# Tuning a nanobody against a DUF2750 domain-containing protein

A glutamate on a strand of the target, a DUF2750 domain-containing protein from Aeromonadales, draws in a tyrosine, an isoleucine and an arginine from the starting nanobody's CDR2. All structures and binding changes here are computed, and none has been checked by experiment.

Target sequence: MAKLTEKEYEAIQSLNAEYRQAMFMRVAKEENGFYILADSEGPLILEDTEEDEDHNIFSILPVWSHEELAAGYAEKNSMEGFKPQFVTTQVWNEKWVPAFREQQNVLIGFMPISDKDFSVESPIEF

Starting nanobody: QVQLVESGGGMVQPGGSLRLSCAASGFTIRTYAMSWVRRAPGKGPEWVSYIIRFNGRTIYADSVKGRFTISRDNAKNTLYLQMNSLKPEDTALYYCARHNRLGPLDIAYWGQGTQVTVSS

Numbering is sequential along each chain, with no antibody scheme. That glutamate is target Glu47, and the site around it mixes acids (Asp39, Glu41, Asp48) with hydrophobic residues (Ile45, Ile57, Phe82, Phe100). Each round makes its swaps on the current lead, the best design so far.

## Round 1: G103N

Scoring G103N suggests poorer binding. Gly103 in CDR3 only grazes target Gln103, and the asparagine variant cannot be placed reliably, so the contacts leave this loss unexplained.

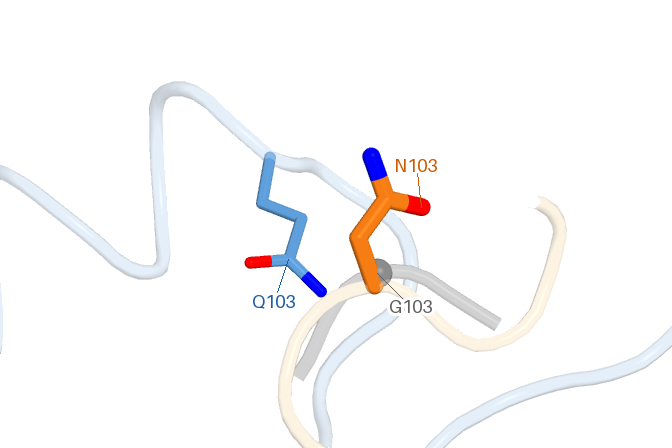
G103N beside target Gln103, with the old side chain gray, the new one orange and target residues blue. Only one of the repeated predictions is pictured each time, with dashes for its possible hydrogen bonds; some don't hold up in repeat predictions, and the text doesn't count them.

## Round 2: I59R

With I59R, the current lead is predicted to remain the better binder. Ile59 in CDR2 rests against target Thr49, Asp54 and Ile57. Arginine gets no dependable pose, but its long, charged side chain may sacrifice that packing despite the acid nearby.

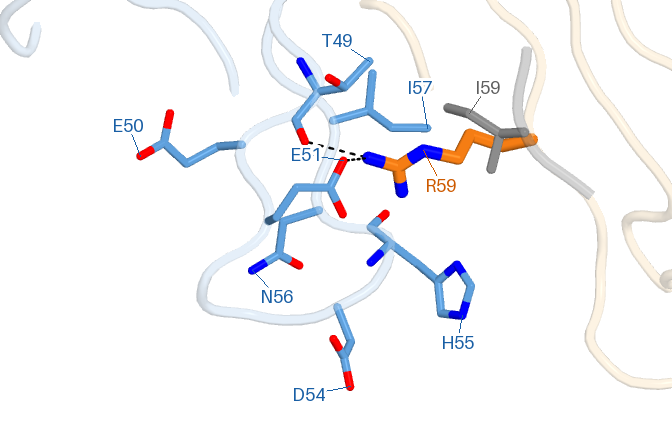
I59R among target residues including Thr49, Asp54 and Ile57.

## Round 3: R101K

The computed outcome of R101K is a loss. Arg101 in CDR3 forms a salt bridge with target Asp39 and lies against Ile45 and Phe82. Lysine's placement is uncertain. Since it keeps the charge, arginine's reach and flat guanidinium group probably matter too.

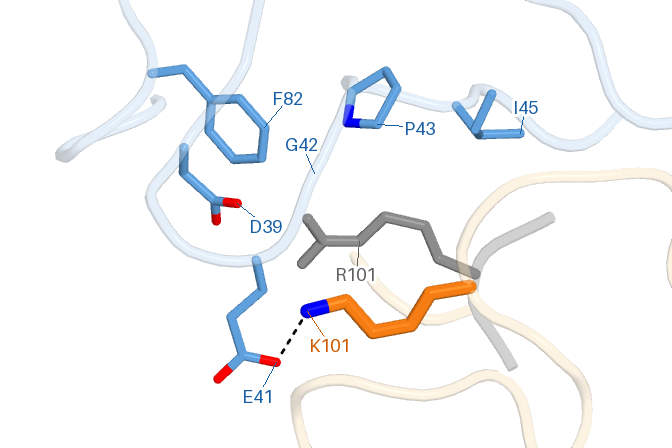
R101K near target Asp39, Ile45 and Phe82.

## Round 4: Y50Q+I59Y

Modelling Y50Q+I59Y suggests weaker binding. Tyr50 in CDR2 hydrogen-bonds to target Glu47 and, like binder Ile59, touches target Ile57. The pair may disturb that shared packing, but there is no trustworthy pose and neither swap is tested alone.

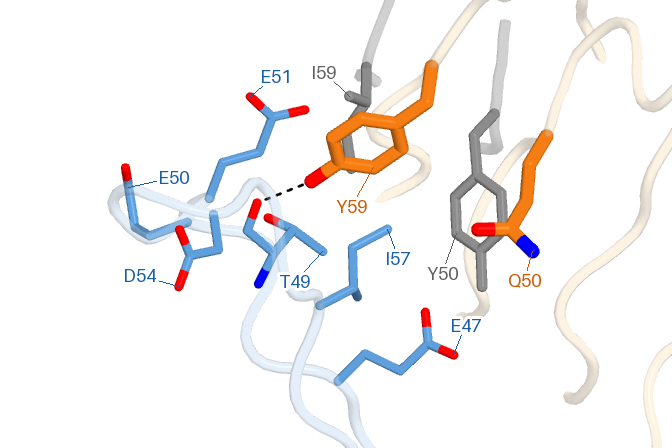
Y50Q+I59Y near target Glu47, Thr49 and Ile57.

## Round 5: R53G

If R53G goes in, the current lead is expected to stay ahead. Arg53 in CDR2 pairs with target Glu47 and leans on Ile45. The variant's geometry is unresolved, but glycine removes the side chain behind those contacts and may also loosen the loop.

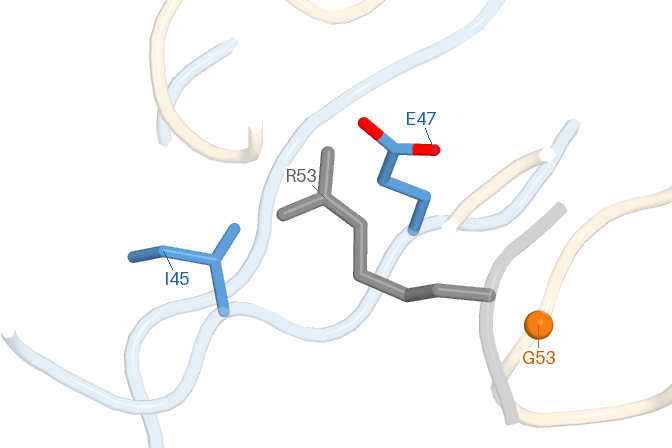
R53G beside target Ile45 and Glu47.

## Round 6: A33V+R101K

For A33V+R101K, the predicted result is a loss. Ala33 in CDR1 just brushes target Glu47, and the variant has no reliable model. R101K is already unfavorable alone, so valine's share is unknown.

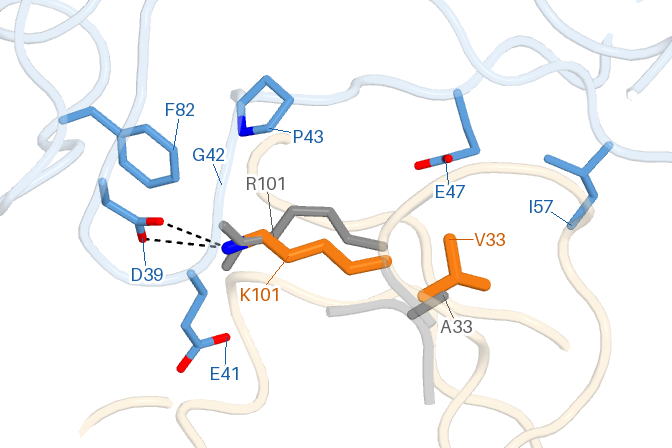
A33V+R101K near target Asp39, Glu47 and Phe82.

## Round 7: R30N+L102F

Scoring R30N+L102F points to poorer binding. Arg30 in CDR1 hydrogen-bonds to the backbone of target Asn77, while Leu102 in CDR3 sits against target Ile45 and Phe100. The new contacts are uncertain, though the shorter asparagine might fail to reach that backbone.

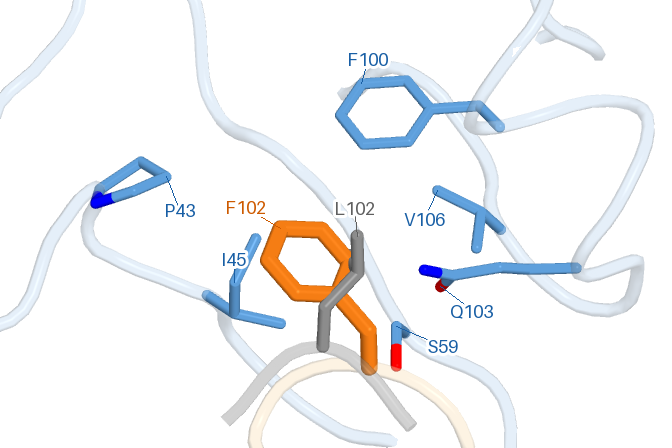
The L102F swap near target Pro43, Ile45 and Phe100.

## Round 8: F54M+R101K

Against F54M+R101K, the current lead keeps its predicted advantage. Phe54 in CDR2 covers a greasy patch formed by target Leu44, Leu46 and Met79. Flexible methionine might cover it less well, but the variant lacks a convincing pose, and R101K could account for the loss.

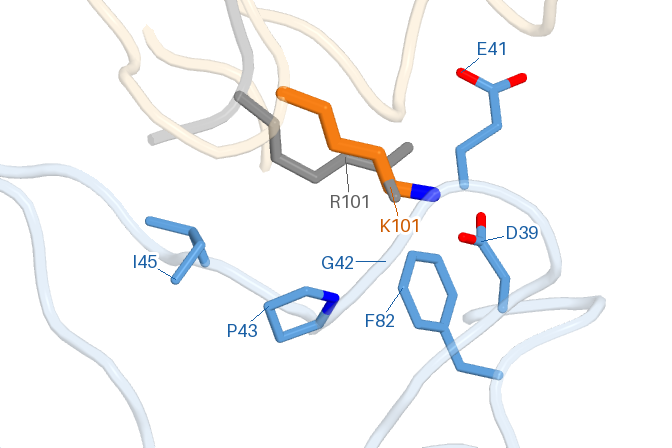
R101K laid onto the earlier design's pose, near target Asp39, Ile45 and Phe82.

## Round 9: I59T

The modelled effect of I59T is a loss, with no clear placement. Threonine keeps isoleucine's branching but is smaller and more polar. Taken with the arginine and tyrosine variants, this suggests that target Thr49 and Ile57 prefer a medium-sized aliphatic partner.

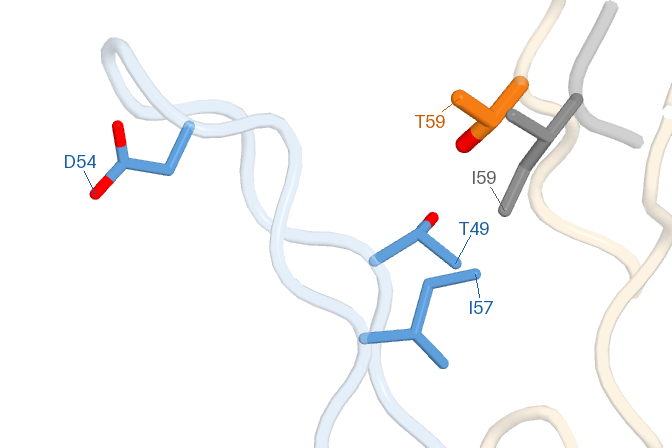
I59T beside target Thr49, Asp54 and Ile57.

## Round 10: R53Y+R57N

Calculations on R53Y+R57N suggest weaker binding. These CDR2 arginines form salt bridges with target Glu47 and Asp48, respectively. The replacements cannot be positioned with confidence, but removing both charges opposite an acidic strand is a plausible cost.

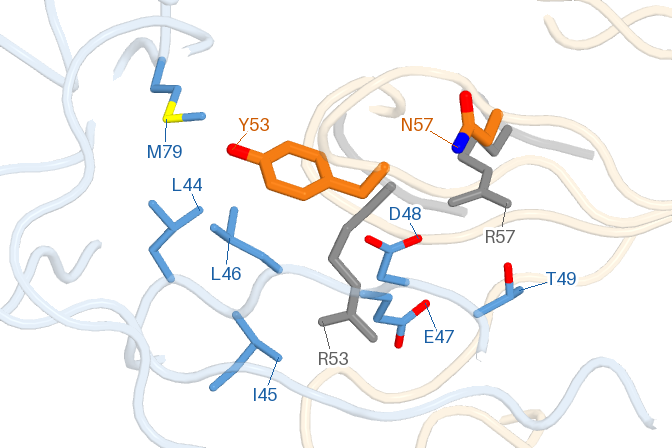
R53Y+R57N along target Ile45, Glu47 and Asp48.

## Round 11: L102F

With L102F alone, the current lead is predicted to be roughly matched, so the starting design stays. Phenylalanine keeps leucine's contacts with target Ile45 and Phe100 and adds Pro43. Binder Arg57 also picks up target Thr49, and binder Arg101 bonds to the backbone of target Gly42, all without a clear benefit. This makes R30N the likelier cause of the loss in round 7.

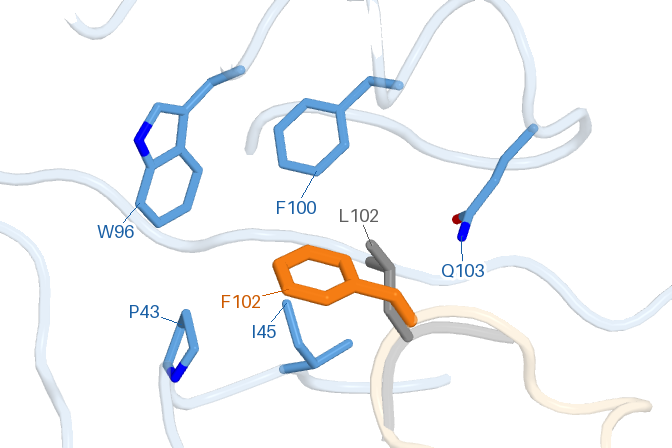
L102F among target Pro43, Ile45, Trp96 and Phe100.

## Round 12: R53N+R57K

The computed outcome of R53N+R57K is an improvement, and both swaps carry forward. Binder Asn53 gives up the salt bridge to target Glu47 but still touches that residue, and it now hydrogen-bonds to the backbone of Ile45 and Glu47. Binder Lys57 preserves the bridge to target Asp48.

A short amide seems to suit the exposed strand backbone in a way that glycine and tyrosine cannot, and position 57 stays positive, unlike in round 10. Still, neither swap is isolated, so the credit belongs to the pair.

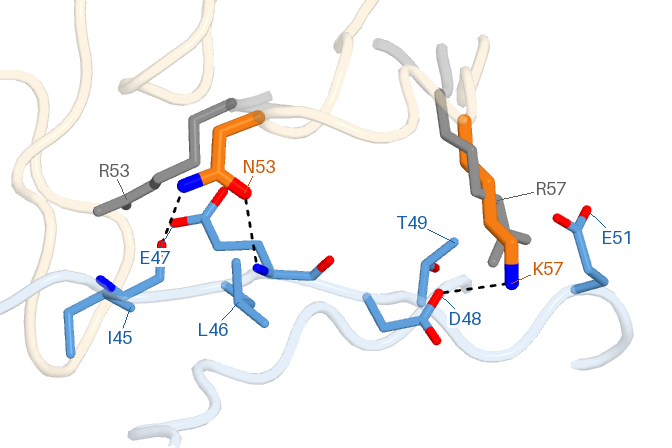
R53N+R57K along target Ile45, Glu47 and Asp48.

## Round 13: R101L

Scoring R101L predicts far poorer binding, and the swap is dropped. No credible pose emerges. Leucine is hydrophobic enough for target Ile45 and Phe82 but cannot pair with Asp39. Given that lysine also loses, this spot appears to need both arginine's charge and its shape.

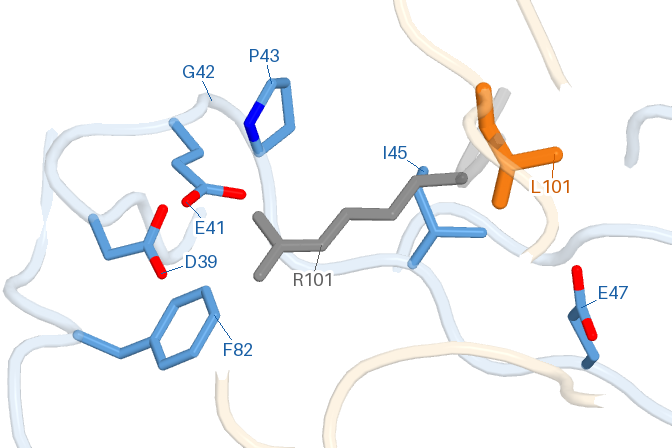
R101L laid onto the earlier design's pose, near target Asp39, Ile45 and Phe82.

## Round 14: G103N

If G103N goes in now, the current lead is predicted to be outperformed, so the swap is kept. In that lead, binder Gly103 hydrogen-bonds to target Gln103 through its backbone. Asn103 offers Gln103 a side-chain hydrogen bond and some packing, while binder Arg98 gains a salt bridge with target Glu41.

The same swap loses in round 1, and the only sequence difference is R53N+R57K. Those CDR2 changes may seat CDR3 where asparagine becomes useful.

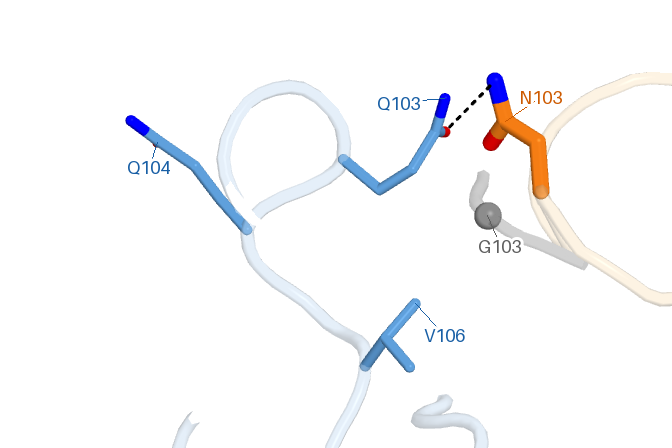
G103N near target Gln103, Gln104 and Val106.

## Round 15: A33G

The predicted result of A33G is a large improvement, making this variant the current lead. Binder position 33 hardly meets target Glu47 before or after. The gains appear in CDR2, where Tyr50 recovers its packing against target Glu47 and Ile52 reaches target Thr49 and Ile57. Removing the methyl group may let these neighbours settle closer.

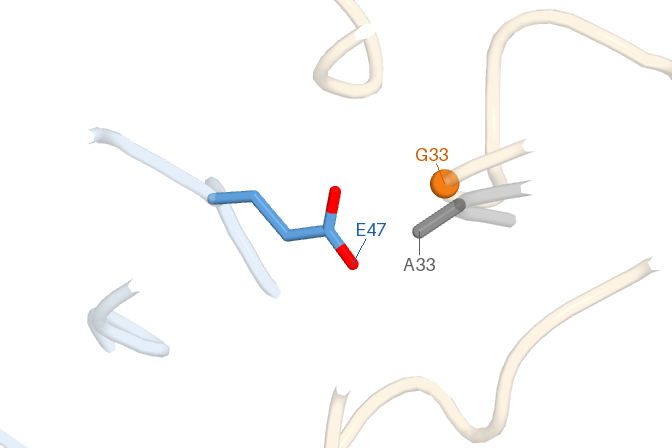
A33G beside target Glu47.

## What this target wants

The best design carries A33G+R53N+R57K+G103N and is predicted to bind far better than the start, with a confidently modelled interface.

Final nanobody: QVQLVESGGGMVQPGGSLRLSCAASGFTIRTYGMSWVRRAPGKGPEWVSYIINFNGKTIYADSVKGRFTISRDNAKNTLYLQMNSLKPEDTALYYCARHNRLNPLDIAYWGQGTQVTVSS

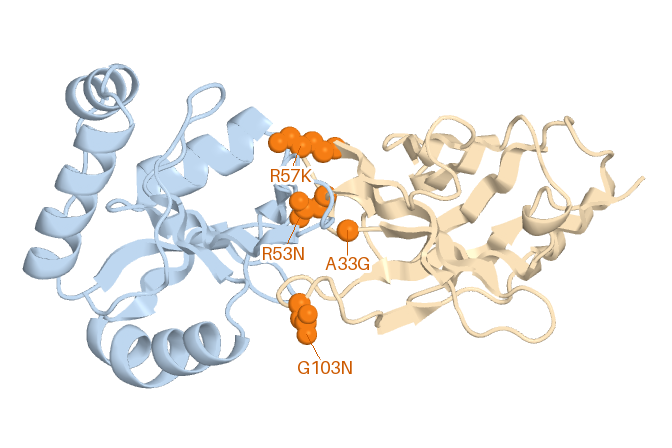
The final complex, with the target pale blue, the binder pale orange and the side chains that differ from the start as orange spheres.

Along the target's acidic strand, the predictions favor Tyr50 bonding to target Glu47, a short amide at 53 for the backbone, and a positive charge at 57 for target Asp48. Binder Ile52, Phe54 and Ile59 supply the hydrophobic packing around them. In CDR1, they favor glycine at 33 and probably arginine at 30, which reaches the backbone of target Asn77 and Ser78.

In CDR3, the models want arginine at 101 for target Asp39 and a hydrophobic residue at 102, where leucine and phenylalanine fare alike in the starting design. Asparagine at 103 helps once R53N+R57K is present, although its contact with target Gln103 does not persist in the final model.

The predictions argue against replacing Arg101, putting polar or bulky residues at 59, reducing 53 to glycine, or removing the charges at 53 and 57 together.